Engineer: The site on this DUF721 domain-containing protein mixes greasy helical side chains with charged ones, beside a strand with exposed backbone. How does a nanobody cover the nonpolar parts without stranding polar groups away from water?

The target sequence is: MAQFKRSNEQSMGEALSQWLDRYRLRQGTDNSRVLQAWDEIMGPSVARQTSRKKVENGILVIQLDSAVVRKELLMMKGKIVSSINEHVGRNAIKDVQIF

The starting nanobody is: DVQLVESGGGLVQPGGSLRLSCVASGFTFSYYAMGWVRQAPGKGLEWVSEIAAFGIPLYADSVKGRFAISRDNAKNTLYLQMNRLKPEDTAVYYCARGELENKEYAYAGQGTQVTVSS

Co-folded model of the target and the binder:
């Protein structure tokens, strides 16, 4: 089930903390940043359907619970790679494999 | 600061259509999945739809086949085309961005009122 937060109703400290946590994660290894970028690019629903994710030898390996979503993403692998790398700020992955 | 400005709501008869827009600023729009959530009078928030940064949509069962989410990354704008509207679609509709750590949607705008009157 989706969770909701209203940004303008959050305390300034909570909003700032969430931004700082994301900045700290983006300063981690490229692989960590790739895995976190997946969730932001795909959204909460696809992220919950992603049962396994890892980066191996510059390849993002994804396991999805939904065959319909998997089929759609397989047709867009190039856009996934470019979106992830743009999000990370460098060529962190060269391919994505979706099972 | 993240700003999300919704528009396009209004009063419409059952069976009618509306197109909602949301103009985003304060972040790199093309990096994030976006979504629509709604709140009917006296009820909690309900997820309606989301769209990946590169355009793949998902829908709640209650709106599949009637609503179409889309985005224009060049204009920092999210859309929701609502067709065959029903009285139960009456709600304030909020534009939302997916959040990383808690798998949540963050919303910031005032929303746009959609009223479907029989």
């Amino acid at each position: 089930m989706a969770q909701f937060k209203r940004s303008n109703e959050q305390s300034m400290g909570e909003a700032l903390s969430q931004w700082l946590d994301r900045y700290r994660l983006r300063q981690g290894t490229d692989n960590s940043r790739v895995l976190q970028a997946w969730d932001e690019i795909m959204g909460p629903s696809v992220a919950r359907q992603t049962s396994r994710k890892k980066v191996e030898n510059g390849i993002l390996v994804i396991q999805l619970d939904s065959a319909v979503v998997r089929k759609e993403l397989l047709m867009m692998k190039g856009k996934i790679v470019s979106s992830i790398n743009e999000h990370v700020g460098r060529n962190a992955i060269k391919d994505v494999q979706i099972f | 600061d993240v700003q999300l400005v919704e528009s396009g709501g209004g009063l419409v008869q059952p069976g009618g259509s509306l197109r909602l827009s949301c103009v985003a600023s304060g972040f790199t729009f093309s990096y994030y999945a976006m979504g629509w959530v709604r709140q009917a009078p006296g009820k909690g928030l309900e997820w309606v739809s989301e769209i990946a940064a590169f355009g793949i949509p998902l829908y709640a069962d209650s709106v599949k086949g009637r609503f179409a989410i889309s985005r224009d990354n060049a204009k920092n704008t999210l859309y929701l085309q609502m067709n065959r509207l029903k009285p139960e679609d009456t709600a304030v509709y909020y534009c939302a961005r997916g959040e990383l750590e808690n798998k949540e949607y963050a919303y910031a705008g005032q929303g746009t009122q959609v009223t479907v009157s029989s």

Analyst: All structures and binding outcomes here are computed, not measured. Numbering runs sequentially along each chain, not by an antibody scheme. At the start, binder F54 and I56 lie against the helical surface around target M76, binder A33 and A53 make backbone hydrogen bonds to target E40 and I41, and binder Y105 and Y107 pair with the target's N-terminal backbone. Each design makes its swaps in the best binder so far, called the reference, and is compared with it.

Engineer: Suppose the binder takes I56->F. What happens to binding?

Analyst: Predicted binding increases greatly. Isoleucine touches target E72 and M76; phenylalanine keeps both and reaches V69 and L73, while binder F54 adds target S83. The larger ring probably covers more of this helix's nonpolar face. This design becomes the reference.

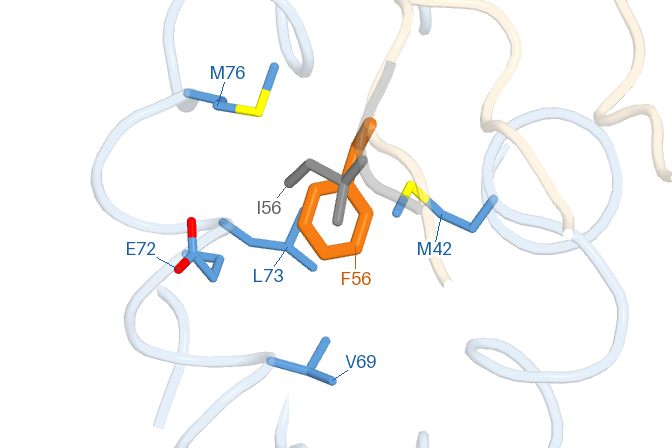
I56->F beside target M42, V69, E72, L73 and M76, with the old side chain gray, the new one orange and target residues blue. Here and below, any dashes link polar atoms that lie close in one sampled model; only those that persist from model to model count as bonds in the text.

Engineer: What is the expected outcome of F54->V/Y107->H?

Analyst: Binding is likely impaired relative to the reference. Valine keeps target M42, M76, K79 and I80 but no longer reaches I41, L73 or S83. Binder H107 loses the tyrosine's packing and its backbone bonds to target K5 and S7, and the pose shifts. Either swap could be responsible, and neither is kept.

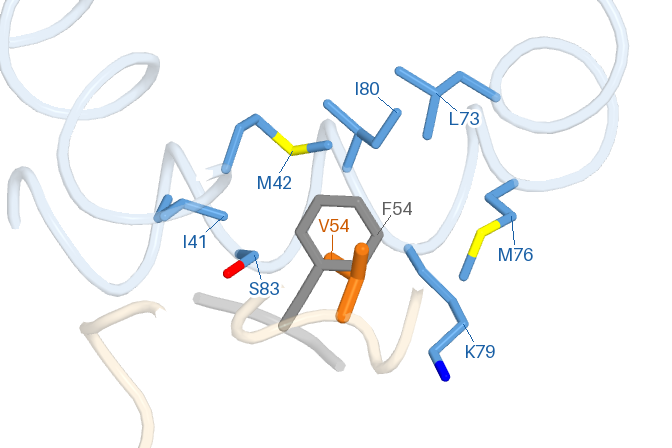
F54->V among target I41, M42, L73, M76, K79, I80 and S83.

Engineer: How would Y32->W/A52->E change engagement with the target?

Analyst: It sharply weakens predicted engagement. In the reference, binder Y32 rests on target E40 and binder A52 on target M42. The variant cannot be placed reliably, so its contacts are unknown. Burying a carboxylate against methionine could be costly, but so could the bulk of tryptophan.

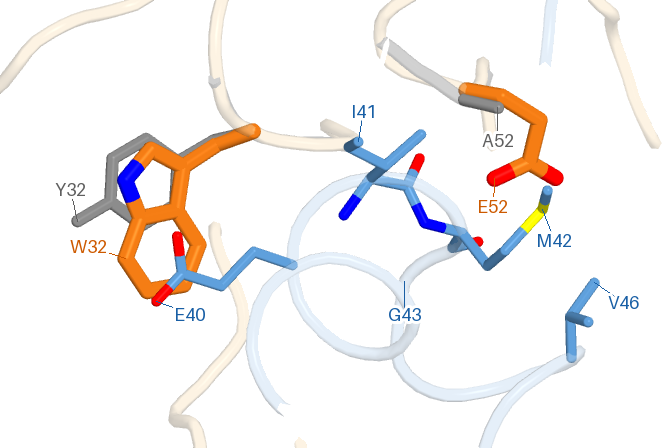
Y32->W/A52->E near target E40, I41, M42, G43 and V46.

Engineer: Does F56->Q lose or gain affinity against the reference?

Analyst: It loses a great deal of predicted affinity. Glutamine only grazes target E72, L73 and M76, where the ring sits firmly, and misses V69. This swap stands alone, so it supports the inference that the patch prefers a broad nonpolar surface to a flexible amide.

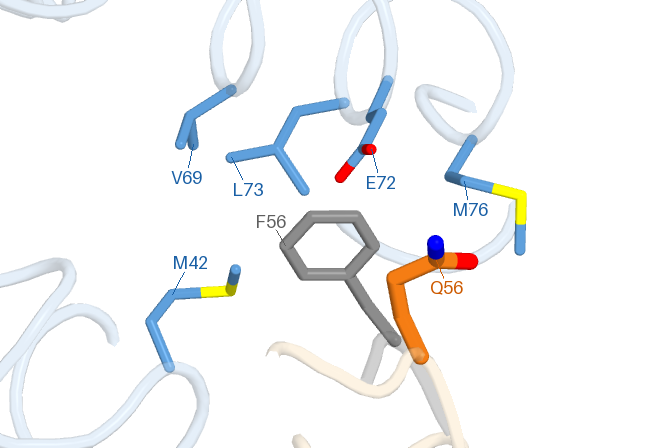
F56->Q beside target V69, E72, L73 and M76.

Engineer: Does K103->G/A106->D favor binding or disfavor it?

Analyst: The prediction strongly disfavors it. Binder K103 lies against target A47 and R48, with a backbone hydrogen bond to R48, whereas glycine hardly meets R48. Binder D106 loses alanine's faint contact with target K5 and S7, and the pose moves. Glycine may loosen the loop, or aspartate may fit poorly beside the strand.

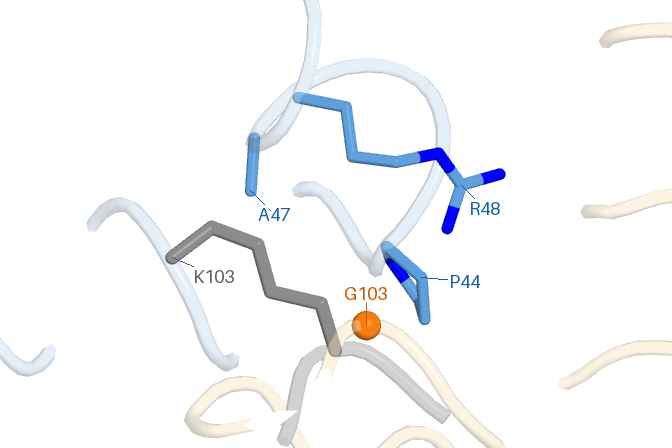
K103->G near target P44, A47 and R48.

Engineer: Tell me whether Y31->R/E101->D gains or loses affinity.

Analyst: It loses predicted affinity. Arginine touches target H87 just as tyrosine does, and neither acid at binder position 101 has a lasting contact. An aromatic ring may suit the histidine better, but the contacts do not explain the drop.

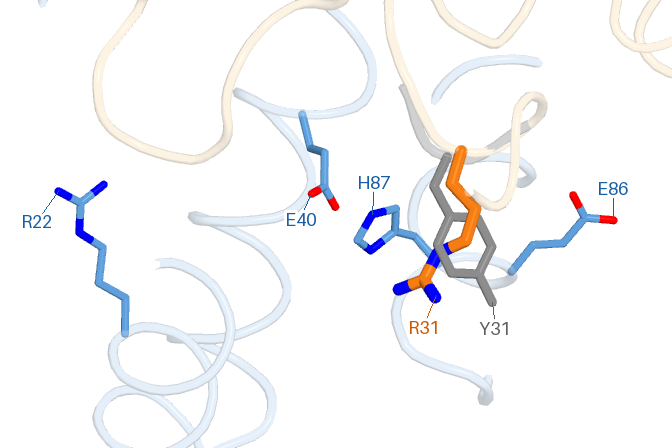
Y31->R with target R22, E40, E86 and H87.

Engineer: What happens to binding with Y31->V/E104->A?

Analyst: Computed binding decreases. Valine keeps target H87 and adds E86, while alanine touches target Q3 as glutamate does. The contacts offer no clear cause, though both new side chains are smaller and may bury less surface. The reference still carries only I56->F.

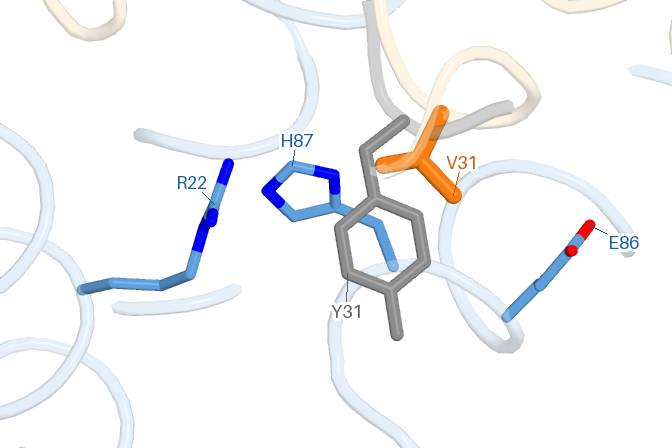
Y31->V with target R22, E86 and H87.

Engineer: Give me the expected outcome of L100->A/E101->K.

Analyst: Binding is likely improved, and both swaps join the reference. Binder position 100 moves from target D39 and E40 to Q36 and E40. The pose shifts, and binder Y31 regains a hydrogen bond to the backbone of target E86, while binder Y105 loses its bond to target Q3. Binder K101 has no stable partner, like the glutamate it replaces. The charge reversal might act at a distance, or the smaller alanine might let the loop settle.

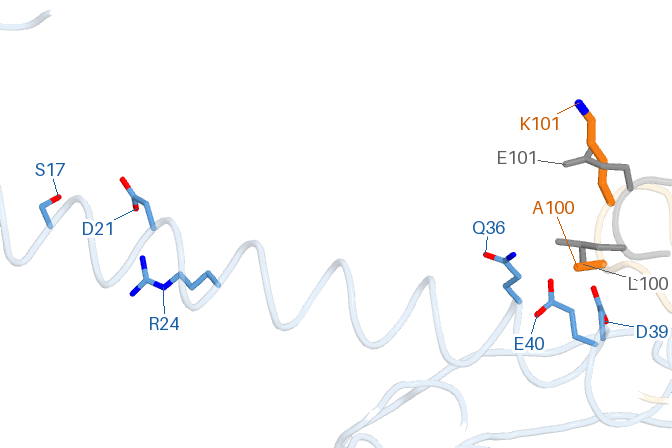
L100->A/E101->K with target D21, R24, Q36, D39 and E40.

Engineer: How would Y31->F/A100->D change engagement?

Analyst: It leaves modelled engagement about the same, so the reference stands. Phenylalanine still lies on target E86 and H87 but lacks the hydroxyl for the hydrogen bond. Aspartate gains a hydrogen bond to target Q36 while approaching the like charge of E40. These effects may be small, or they may cancel.

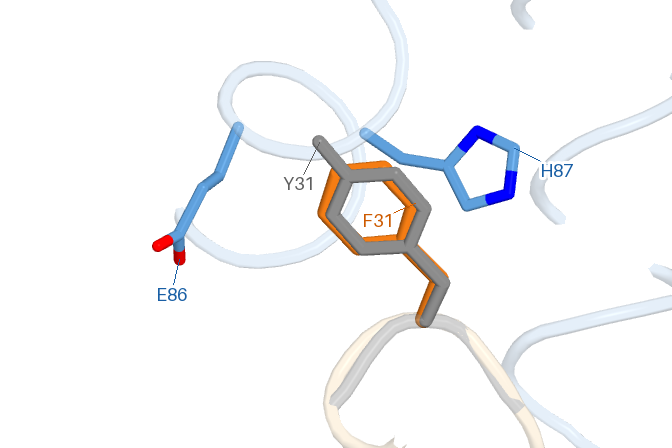
Y31->F beside target E86 and H87, with the old binder laid onto the new pose.

Engineer: Is affinity lost or gained with Y31->R/F56->L?

Analyst: Much of the predicted affinity is lost. Arginine holds target H87 but gives up both the packing and the hydrogen bond at E86. Leucine keeps target E72, L73 and M76 but misses V69, and binder A52 leaves target M42. Removing both rings plausibly thins the helical interface in two places.

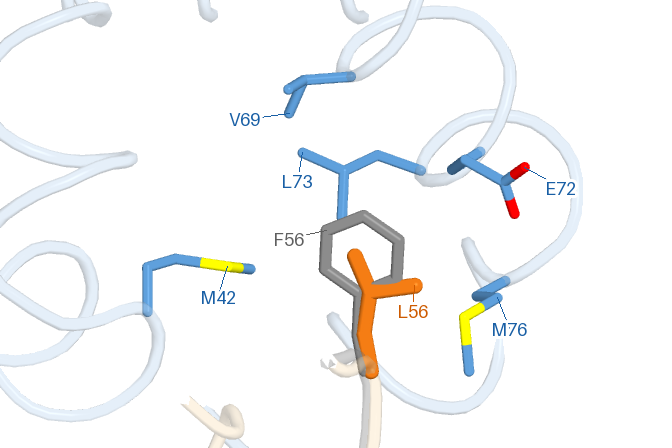
F56->L beside target M42, V69, E72, L73 and M76.

Engineer: Is binding favored or disfavored by S30->H/A52->M?

Analyst: Disfavored, by the prediction. Histidine turns serine's glancing contact with target E86 into a hydrogen bond, and methionine reaches beyond target M42 to L73. However, binder F56 loses target V69 and L73, and binder E50 loses a hydrogen bond to target S45. Methionine may be crowding the ring, so a new contact can come at a neighbor's expense.

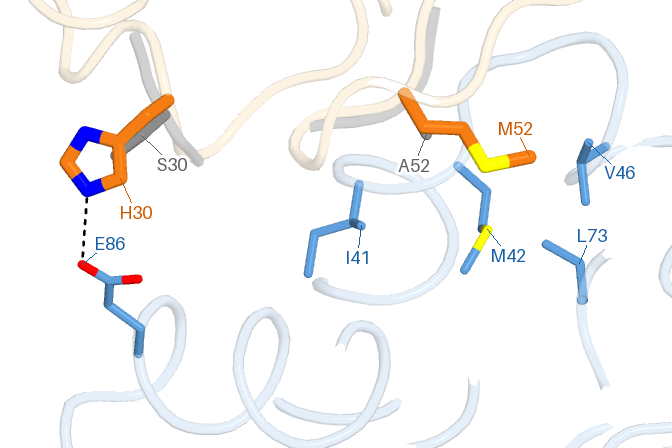
S30->H/A52->M with target I41, M42, V46, L73 and E86.

Engineer: Does F56->L/E104->G gain or lose affinity for the target?

Analyst: It is expected to lose affinity. Leucine again falls short of target V69, while binder position 104 only brushes target P44 and R48 before and after. That fits a preference for phenylalanine at 56, although glycine's flexibility could also matter.

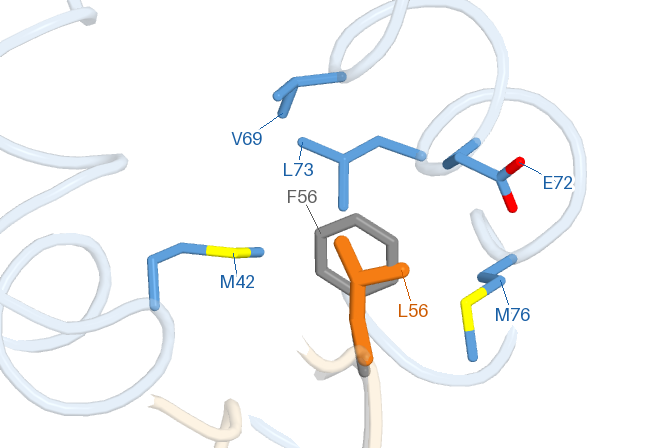
F56->L against target V69, E72, L73 and M76.

Engineer: If E50->G goes in, what happens to binding?

Analyst: Predicted binding stays about level, and the reference keeps E50. Glutamate touches target G43 and S45 and hydrogen-bonds to both the side chain and backbone of S45; glycine does none of this. Perhaps those bonds only just repay the cost of taking a carboxylate out of water.

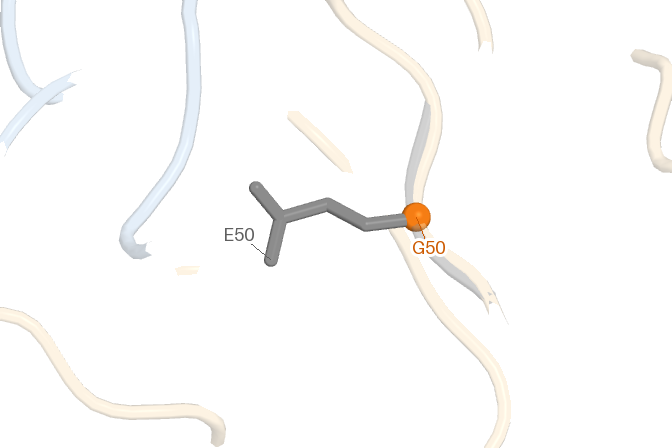
E50->G, with the old binder laid onto the new pose and no target residue close enough to draw.

Engineer: What should I expect from A33->G/E104->I?

Analyst: Binding is likely improved, and this design becomes the reference. Isoleucine lies against target Q3 and K5, whereas glutamate only skims P44 and R48. Glycine keeps the backbone bond to target E40 but loses M42. The pose shifts, bringing binder V37 and L45 onto target F4 and costing binder Y31 its hydrogen bond. A beta-branched side chain may suit the strand pairing, though glycine could also be what permits the shift.

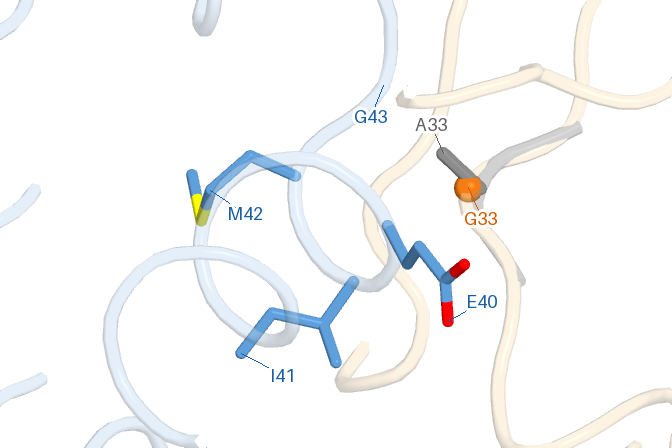
A33->G near target E40, I41, M42 and G43, with the old binder laid onto the new pose.

Engineer: How does G26->R/K103->S affect engagement?

Analyst: Computed engagement is essentially unchanged, and neither swap is kept. Binder position 26 has no lasting contact either way. Serine gives up lysine's packing on target A47 and R48 but retains P44 and the backbone bond to R48. That bond may matter more than the long side chain, which would fit the earlier glycine design.

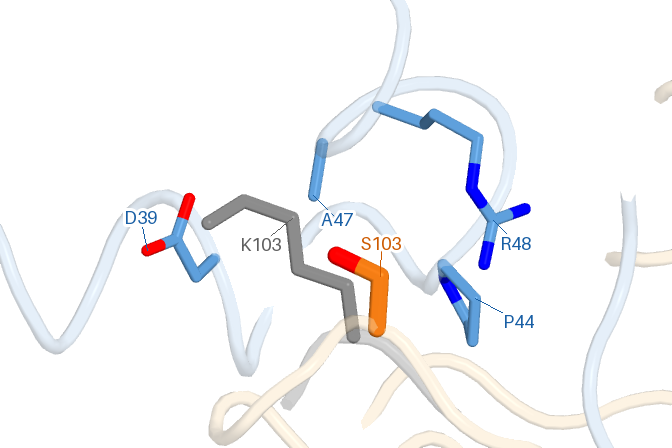
K103->S near target D39, P44, A47 and R48.

Engineer: Against the reference, does A53->S lose or gain affinity?

Analyst: Neither is predicted, so alanine stays. Serine preserves both the backbone bond and the packing with target I41, although binder F54 loses target S83. There seems to be room for a hydroxyl but no reward for it.

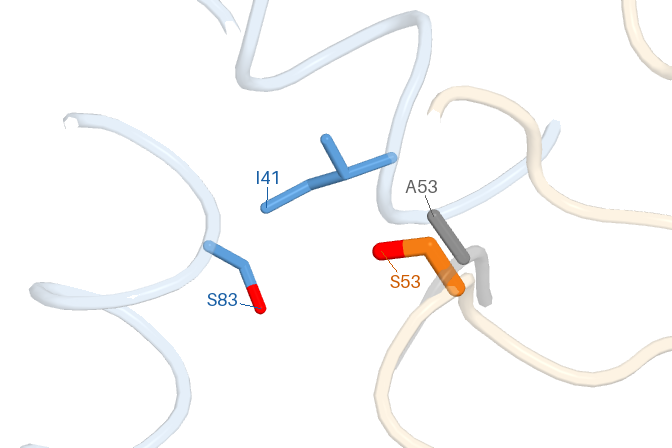
A53->S with target I41 and S83.

Engineer: Does E50->D/A53->H favor binding or disfavor it?

Analyst: It heavily disfavors predicted binding. In the reference, binder E50 bonds to the backbone of target S45 and V46, and binder A53 sits against target I41. The variant has no trustworthy pose to compare. Since glycine is tolerated at 50, crowding by histidine is a reasonable suspicion, but a shorter, poorly placed carboxylate could also hurt.

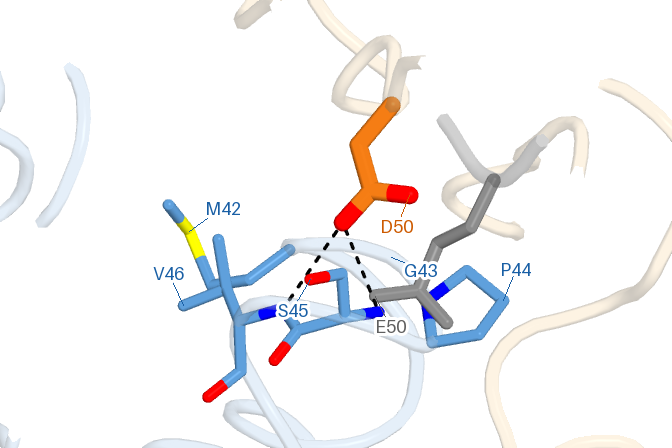
E50->D beside target M42, G43, P44, S45 and V46.

Engineer: Tell me whether T28->N/Y32->H gains or loses affinity.

Analyst: Neither; expected affinity is about the same, and the reference holds. Binder position 28 makes no steady contact with either residue. Histidine rests on target E40, where tyrosine only grazes E40 and I41, but the closer contact brings no evident benefit.

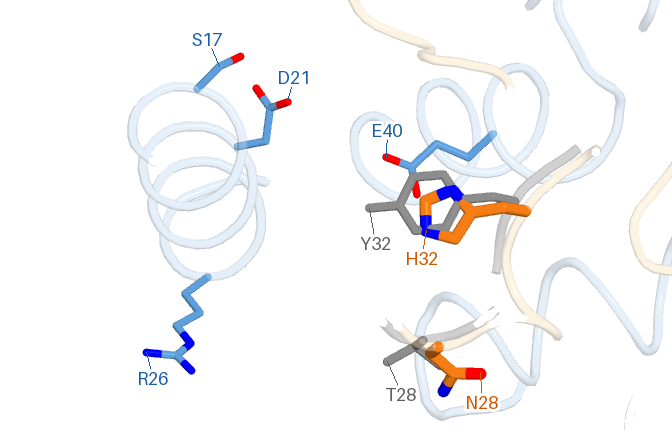
T28->N/Y32->H with target S17, D21, R26 and E40.

Engineer: Which design ranks highest overall?

Analyst: The one carrying A33->G/I56->F/L100->A/E101->K/E104->I. Its predicted binding is far better than the start's, and its interface is modelled with confidence.

Its sequence is: DVQLVESGGGLVQPGGSLRLSCVASGFTFSYYGMGWVRQAPGKGLEWVSEIAAFGFPLYADSVKGRFAISRDNAKNTLYLQMNRLKPEDTAVYYCARGEAKNKIYAYAGQGTQVTVSS

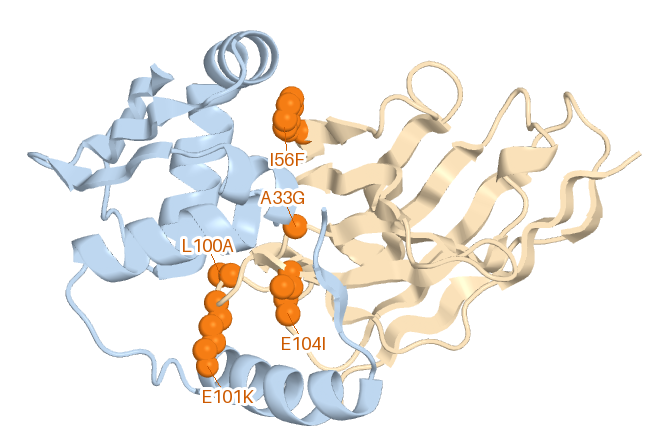
The whole final complex, with the target pale blue, the binder pale orange and side chains that differ from the start as orange spheres.

Engineer: So what does this target want from a binder?

Analyst: The predictions favor aromatic rings on its helical face. The clearest case is binder F56, across target V69, E72, L73 and M76. Binder F54 covers the adjoining patch around target M42 and I80, and a ring at binder 31 appears to suit target H87, though both readings rest on paired swaps. Small residues are favored at binder 33, 52 and 53, close against target E40 to M42.

They also favor keeping binder Y105 and Y107 paired with the backbone of target Q3, K5 and S7, and binder 103, as lysine or serine, bonded to target R48. Binder A100 with K101, and G33 with I104, are supported as pairs. Binder E50 is dispensable in the one design that removes its side chain.

The things to avoid are smaller or polar replacements for the rings at binder 54 and 56, bulk or charge at 52 and 53, and loop swaps that break the backbone bonds at 103 or 107.